The target is a polymerase beta nucleotidyltransferase domain-containing protein from the Parcubacteria group, or possibly one domain of it. The site spans a helical face mixing aromatic and charged residues, along with neighbouring strands and loops.

Target sequence: MEITDKIKNISDKIVAEYKPEKIILFGSFAWGNPTKDSDIDLLVVKKSDKSPFDRVRDVYRIIFSMGGAIDILVYTPEQIERRKKINDPFILKIINEGKLLYAR

Starting binder, an 89-residue miniprotein: MEKEVLERLREYVRELLSESRSSEPMSAEEAIGLLAQLLRGFYKRNPGEFEDPEEFKKFRRRILQRFAAQAGDEMNVRELLRKLLKILR

Structure prediction before any mutation:
Amino acid sequence: MEITDKIKNISDKIVAEYKPEKIILFGSFAWGNPTKDSDIDLLVVKKSDKSPFDRVRDVYRIIFSMGGAIDILVYTPEQIERRKKINDPFILKIINEGKLLYAR
Amino acid sequence: MEKEVLERLREYVRELLSESRSSEPMSAEEAIGLLAQLLRGFYKRNPGEFEDPEEFKKFRRRILQRFAAQAGDEMNVRELLRKLLKILR
Repeated sequence: MEITDKIKNISDKIVAEYKPEKIILFGSFAWGNPTKDSDIDLLVVKKSDKSPFDRVRDVYRIIFSMGGAIDILVYTPEQIERRKKINDPFILKIINEGKLLYAR
Repeated sequence: MEKEVLERLREYVRELLSESRSSEPMSAEEAIGLLAQLLRGFYKRNPGEFEDPEEFKKFRRRILQRFAAQAGDEMNVRELLRKLLKILR
């Protein structure tokens, strides 16, 4: 399976089962030089009252059977805005340079 | 050195545990995968704690092997994090 097809399938499954606001691809598959050891890095934006790691667990449950190294971050829209306000370079790079896979 | 890295990882895991309210069970296979993701997240926040990516991979392998050796039944996130703290002692 081509890696771009796998990324699409992962995104589609998250959209169907988690119903996020956005999914953004970041890291080497979005910005540059992936290797065979590179993980697929996804930022999922979803309104939620759960803790950060509990949100990650909810998304991971959906996709864990799809194999490979997939790294999930789940932020709420409020957390995104807070990080933008303080000029968090990690979040800004993902927002500005990442590949938007899905937006509601 | 390595003791300091373990202490920072323990602190990170304690923070995650204090915040988690999840009670939904997951299989041991799923838990091992989620632990691997947790360790990658720690590395991304603390890349200077390791001389190179291979040192991190060896560290991760040791922890995953110890966790897998004791993984028997279903567990939730809180149980995963508690077991990880015991392994990191």

In the starting model, binder Leu16, Leu34, Leu38, Val77 and Leu81 surround the target's Phe53. A binder loop reaches target Asp54 and Arg61, while the second helix runs from target Phe64 to the acidic trio Asp39, Asp41 and Asp71.

Every structure and outcome here is computed, not measured in an assay. Each mutant changes the binder and is compared with the best design so far, called the template.

## Mutant 1: Q37K, V77W, L81V

The flag on Q37K, V77W and L81V is a large predicted loss of affinity. Binder Gln37 hydrogen-bonds to the backbone of target Ile72, while Val77 and Leu81 touch target Phe53. The mutant cannot be placed reliably on the target. Enlarging one side chain and shrinking another may spoil the fit around that ring.

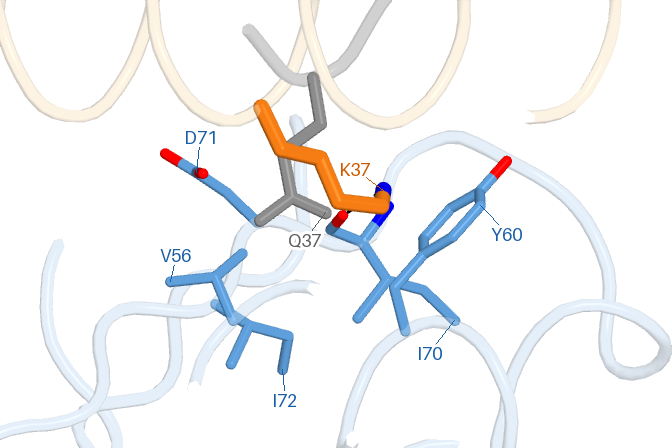
Q37K near target Tyr60, Asp71 and Ile72, with the old side chain gray, the new one orange and target residues blue. Throughout, dashed lines are the polar contacts of just the one model drawn; the text follows the consensus of the predictions, so the two can differ.

## Mutant 2: P25Y, L34F

Together, P25Y and L34F are predicted to strongly disfavor binding. The backbone of binder Pro25 hydrogen-bonds to target Arg61, and Leu34 nestles among target Phe53, Arg57 and Tyr60. No dependable complex emerges. Losing proline may loosen the loop, or phenylalanine may crowd the leucine's space.

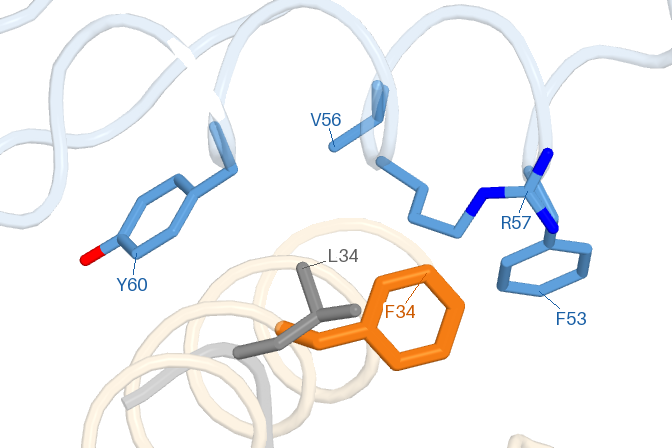
L34F beside target Phe53, Val56, Arg57 and Tyr60.

## Mutant 3: S20T, E30L, L34Q

The computed affinity of the S20T, E30L and L34Q mutant comes out far behind the template's. Binder Ser20 hydrogen-bonds to target Asp54, and Glu30 lies against target Tyr60 and Phe64. The new arrangement is uncertain, but putting a polar amide in Leu34's largely hydrophobic surroundings is one plausible cost.

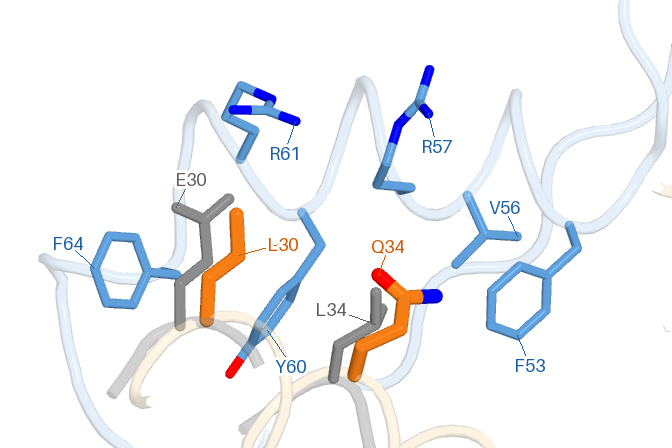
L34Q and E30L with target Phe53, Arg57, Tyr60 and Phe64.

## Mutant 4: E2P, R21K, E30F

With E2P, R21K and E30F, the binder is expected to bind about as before. Phe30 keeps glutamate's contacts with target Tyr60 and Phe64 and adds Arg57 and Arg61. However, binder Lys21 only grazes target Asp54, and both it and Ser22 lose their backbone hydrogen bonds there. Position 2 stays off the interface. Gains and losses may cancel, and the template stays.

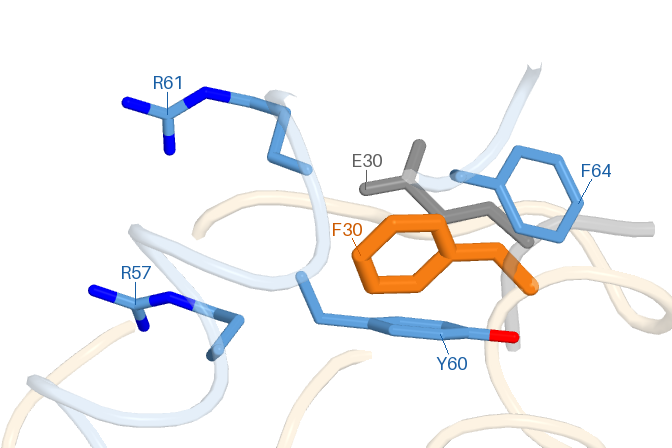
E30F among target Arg57, Tyr60, Arg61 and Phe64.

## Mutant 5: E19T, R21H, E30T

In brief, the prediction for E19T, R21H and E30T is much worse. In the template, binder Glu19 skims target Pro52, Arg21 bonds to Asp54, and Glu30 reaches Tyr60 and Phe64. The mutant finds no convincing position. Short, branched threonine suits helices poorly and may fall short of those rings.

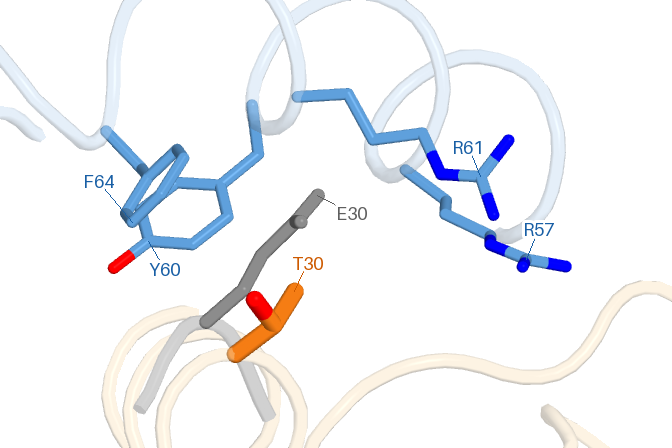
E30T facing target Arg57, Tyr60, Arg61 and Phe64.

## Mutant 6: E30P, K44F

E30P with K44F is a large loss for predicted binding. Binder Lys44 forms salt bridges with target Asp39, Asp41 and Asp71, which phenylalanine cannot do, and proline at 30 risks distorting the second helix. Either could explain why no reliable complex is found.

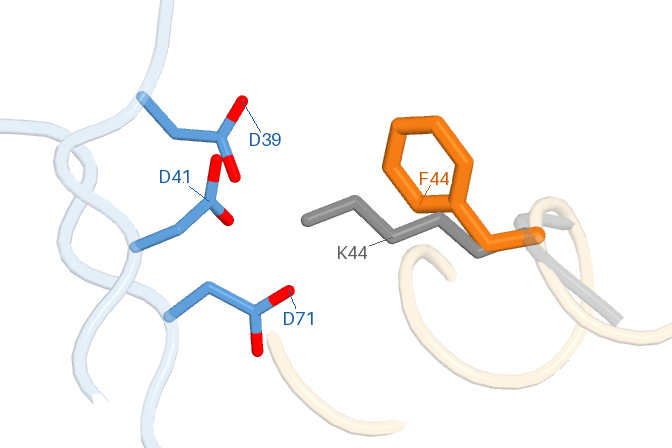
K44F, overlaid on the template's pose, near target Asp39, Asp41 and Asp71.

## Mutant 7: R21Y, E30Q, L38V

R21Y, E30Q and L38V raise a flag for a steep drop in predicted affinity. They alter the binder's contacts with target Asp54, the Tyr60 and Phe64 pair, and Phe53, respectively. Valine may be too short to reach Phe53, but with the mutant's placement unresolved, no single change can be blamed.

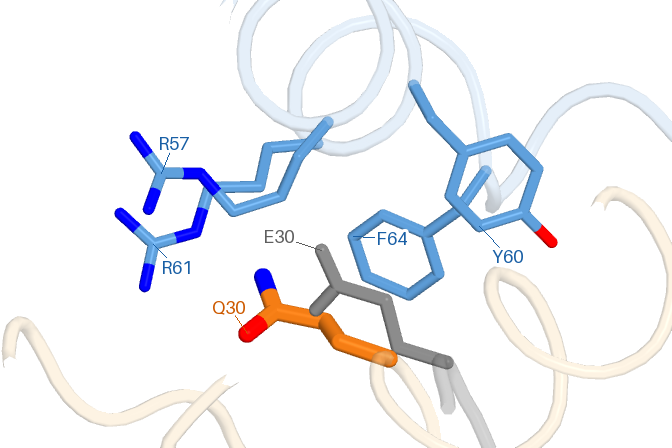
E30Q alongside target Arg57, Tyr60, Arg61 and Phe64.

## Mutant 8: M26W, E30I, L34W

The changes M26W, E30I and L34W weigh heavily against binding in the model. Binder Met26 has no lasting target contact, whereas Glu30 and Leu34 both meet target Tyr60. No trustworthy arrangement results. Tryptophan may be too large for position 34, in line with the earlier phenylalanine.

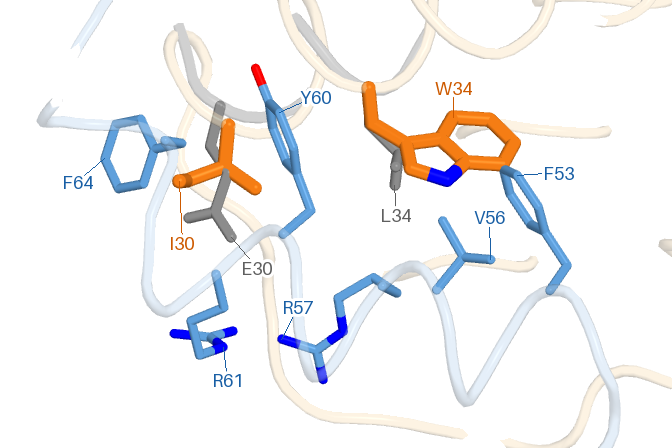
E30I and L34W, overlaid on the template's pose, with target Phe53, Arg57, Tyr60 and Phe64.

## Mutant 9: E19S, L34Q, R40V

Set against the template, the predicted affinity with E19S, L34Q and R40V falls far short. Binder Glu19 and Arg40 only brush the target, near Pro52 and Asp39 respectively. The complex is again poorly defined, and suspicion falls on glutamine at 34, the change that replaces a substantial contact.

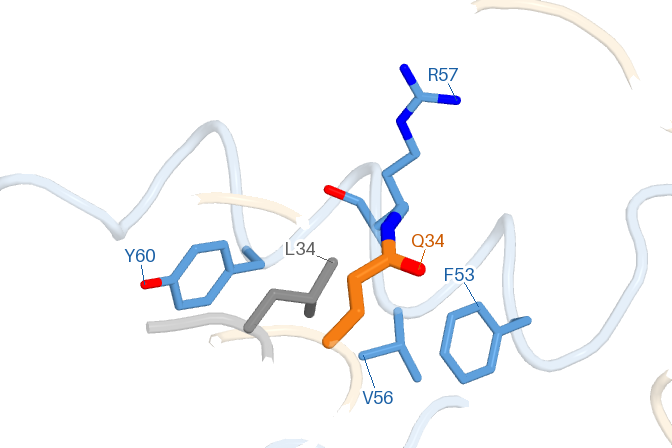
L34Q with target Phe53, Val56, Arg57 and Tyr60.

## Mutant 10: S20L, L34M, K44P

With S20L, L34M and K44P, the binder is predicted to bind less avidly. It shifts on the target. Leu20 trades serine's hydrogen bond to target Asp54 for contact with Phe53, and the backbone bonds from binder Arg21 and Ser22 go too. Met34 keeps target Arg57 and Tyr60 but loses Phe53. Pro44 touches target Phe90 in place of lysine's salt bridges. A new bridge from binder Arg40 to target Asp41 apparently cannot compensate.

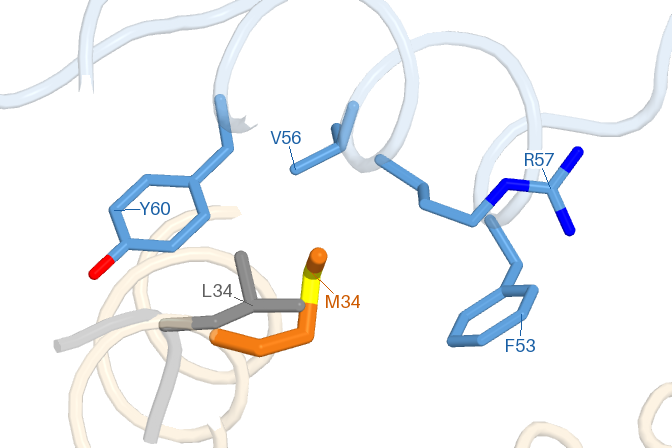
L34M near target Phe53, Val56, Arg57 and Tyr60.

## Mutant 11: R21Y, E30D, L34M

Summed up, R21Y, E30D and L34M look far worse in the prediction. The binder's old contacts with target Asp54, Phe53 and Tyr60 give way to an uncertain placement. Aspartate keeps glutamate's charge with less reach, and methionine lacks leucine's branched shape, so even conservative changes may disturb this fit.

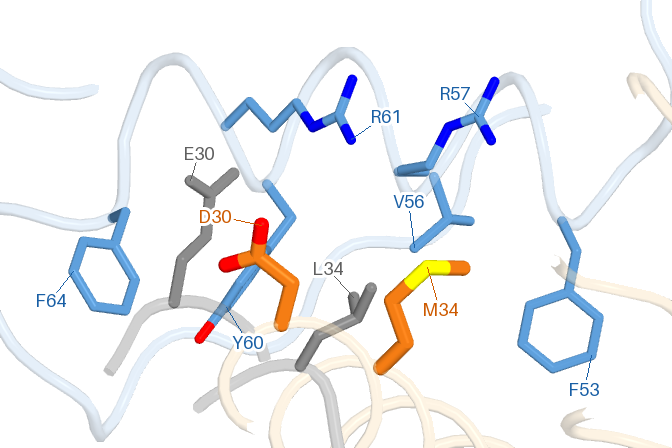
L34M and E30D beside target Phe53, Arg57, Tyr60 and Phe64.

## Mutant 12: L16E, G41I, L85I

L16E, G41I and L85I are a predicted gain for binding. Glu16 keeps leucine's contact with target Phe53 and adds a hydrogen bond to its backbone. Ile41 reaches target Asp71 and Leu73, where glycine made no lasting contact, while position 85 stays off the interface. Binder Arg45 also gains a salt bridge to target Asp88, though it nears the like-charged Arg83. The new bond and added packing may both help. All three changes enter the template.

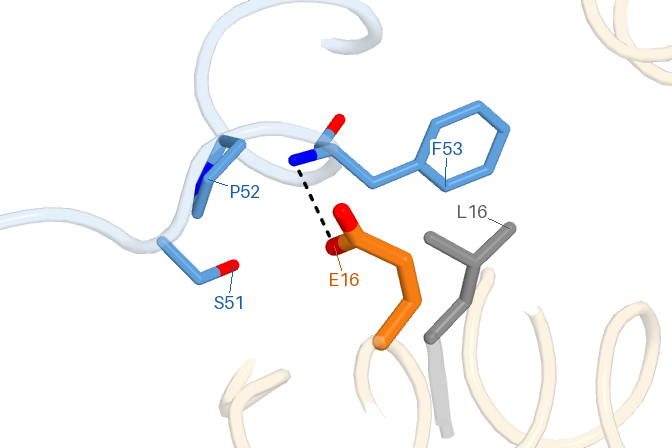
L16E next to target Ser51, Pro52 and Phe53.

## Mutant 13: E19M, E30F, G72T

The flag on E19M, E30F and G72T is a predicted affinity gain. Met19 settles against target Pro52, which glutamate only skimmed. Phe30 gives up a salt bridge that Glu30 makes to target Arg57 in this template, but spreads over Tyr60, Arg61 and Phe64. Thr72 makes no consistent contact. Better hydrophobic coverage seems to outweigh lost polar links, including binder Glu24's bridge to target Arg61. E30F also appeared in an even result, so it cannot take sole credit. All three changes carry forward.

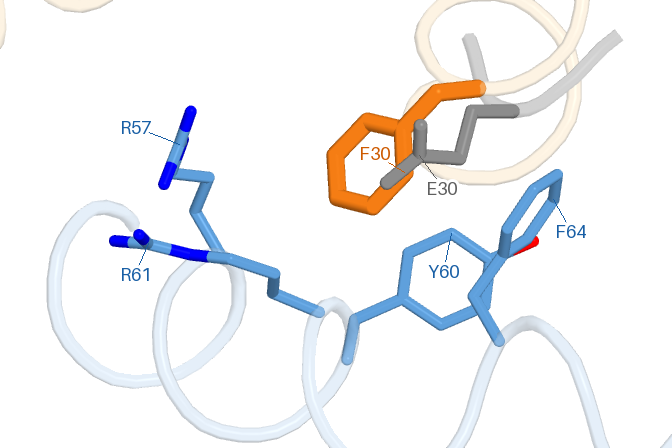
E30F against target Arg57, Tyr60, Arg61 and Phe64.

## Mutant 14: S22R, Q37A

S22R and Q37A sharply disfavor binding in the model. Arg22 loses serine's backbone hydrogen bond to target Asp54. In this template, binder Gln37 touches target Tyr60 and bonds to the backbone of Ile70 and Ile72, whereas alanine merely grazes Asp71. The small side chain probably leaves a gap, though the loop change may matter too.

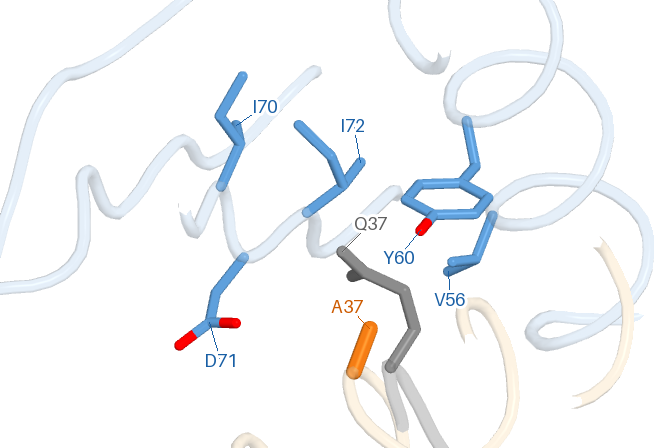
Q37A near target Tyr60, Ile70, Asp71 and Ile72.

## Mutant 15: M19L, F30S, Q37Y

The modelled affinity with M19L, F30S and Q37Y trails the template's badly. No credible complex appears. Serine removes the binder ring that covers target Tyr60, Arg61 and Phe64, tyrosine may overfill Gln37's space, and leucine reshapes the contact with target Pro52.

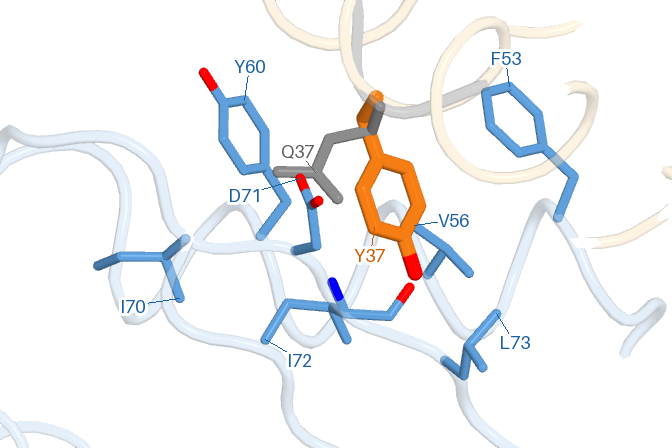
Q37Y, overlaid on the template's pose, with target Tyr60, Ile70, Asp71 and Ile72.

## Mutant 16: E16I, P25Y, M26D

With E16I, P25Y and M26D, the binder is expected to bind far less avidly. Ile16 still touches target Phe53 but cannot make glutamate's hydrogen bond. Tyr25, like proline, only brushes target Arg57. Asp26 gains salt bridges to target Arg57 and Arg61, while binder Lys44 loses contact with target Phe26, Asp71 and Phe90. The lost bond may contribute, but these contacts do not fully explain so large a drop.

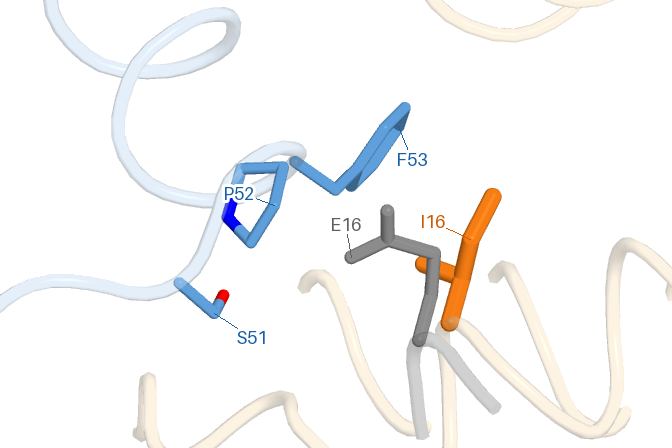
E16I beside target Ser51, Pro52 and Phe53.

## Mutant 17: E29K, Q37I

In a word, the prediction for E29K and Q37I is better. Lys29 rests against target Phe64, as glutamate did. Ile37 keeps the contact with target Tyr60 while giving up glutamine's hydrogen bonds to Ile70 and Ile72, so those bonds appear dispensable. Binder Phe30 adds contact with target Arg57, and Lys44 gains a salt bridge to Asp39. Given the results with lysine, alanine and tyrosine, position 37 may prefer a medium-sized, uncharged side chain. Both changes join the template.

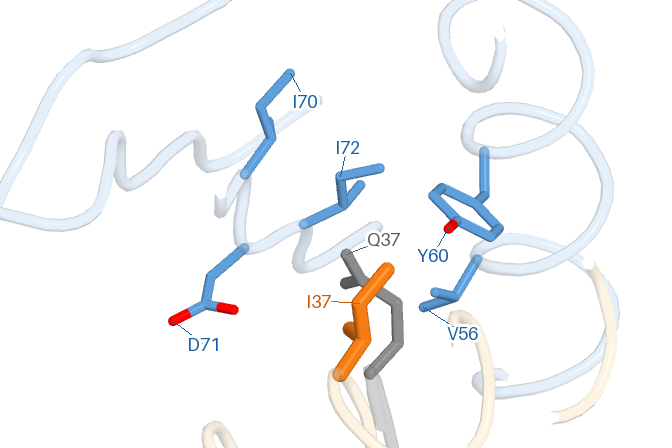
Q37I with target Val56, Tyr60, Ile70 and Ile72.

## Mutant 18: R21K, S27T, R61K

R21K, S27T and R61K are predicted to be about neutral for binding. Lys21 retains the hydrogen bond to target Asp54, which uses the binder's backbone and so need not depend on arginine. Binder positions 27 and 61 make no sustained target contact before or after. The template is unchanged.

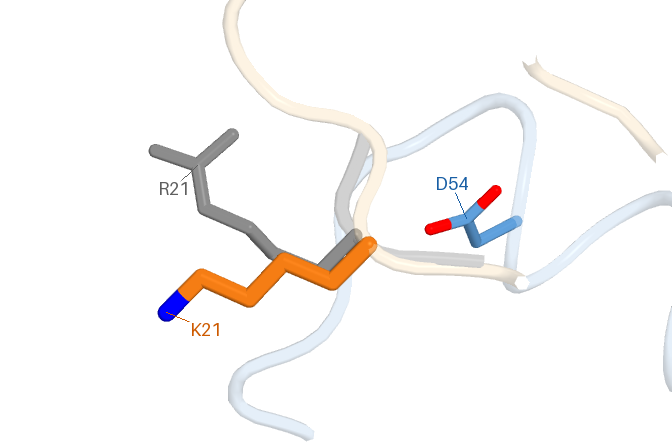
R21K next to target Asp54.

## What the target wants

The best design is mutant 17, carrying L16E, E19M, E29K, E30F, Q37I, G41I, G72T and L85I. It is predicted to bind far better than the start, with a confidently modelled interface.

Final sequence: MEKEVLERLREYVREELSMSRSSEPMSAKFAIGLLAILLRIFYKRNPGEFEDPEEFKKFRRRILQRFAAQATDEMNVRELLRKLIKILR

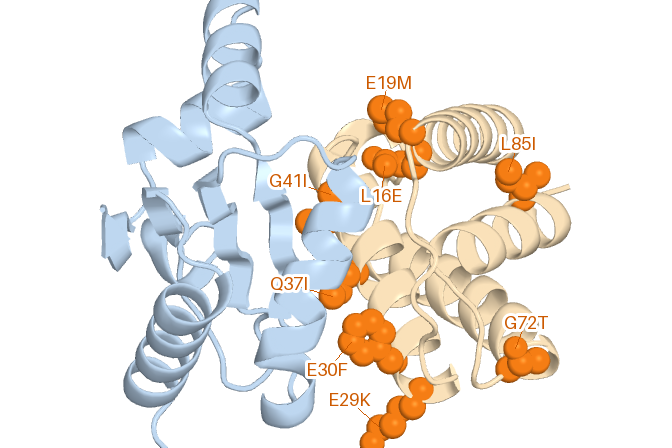
The whole final complex, with the target pale blue, the binder pale orange and side chains that differ from the start as orange spheres.

Because changes came in groups, preferences at single positions are inferences. The predictions favor a hydrophobic cluster around target Phe53, built from binder Leu34, Leu38, Val77 and Leu81, with Glu16 bonding to the Phe53 backbone and Met19 covering target Pro52. Along the binder's second helix, they favor phenylalanine at 30 across target Arg57, Tyr60, Arg61 and Phe64, lysine at 29 beside Phe64, and isoleucines at 37 and 41 against Tyr60 and Leu73, respectively.

Polar contacts frame this packing. Binder Ser20 and the backbone at 21 hold target Asp54, and Glu24 pairs with target Arg57 and Arg61. At the other end, binder Lys44 and Arg40 supply positive charge to the acidic patch around target Asp71, while Arg45 meets target Tyr75 and Phe90.

The predictions argue against replacing binder Leu34 or Lys44, since every mutant that does so fares worse. They also discourage non-aromatic replacements at 30, very small, bulky or charged side chains at 37, tyrosine at 21 or 25, and proline at contact positions within the second helix.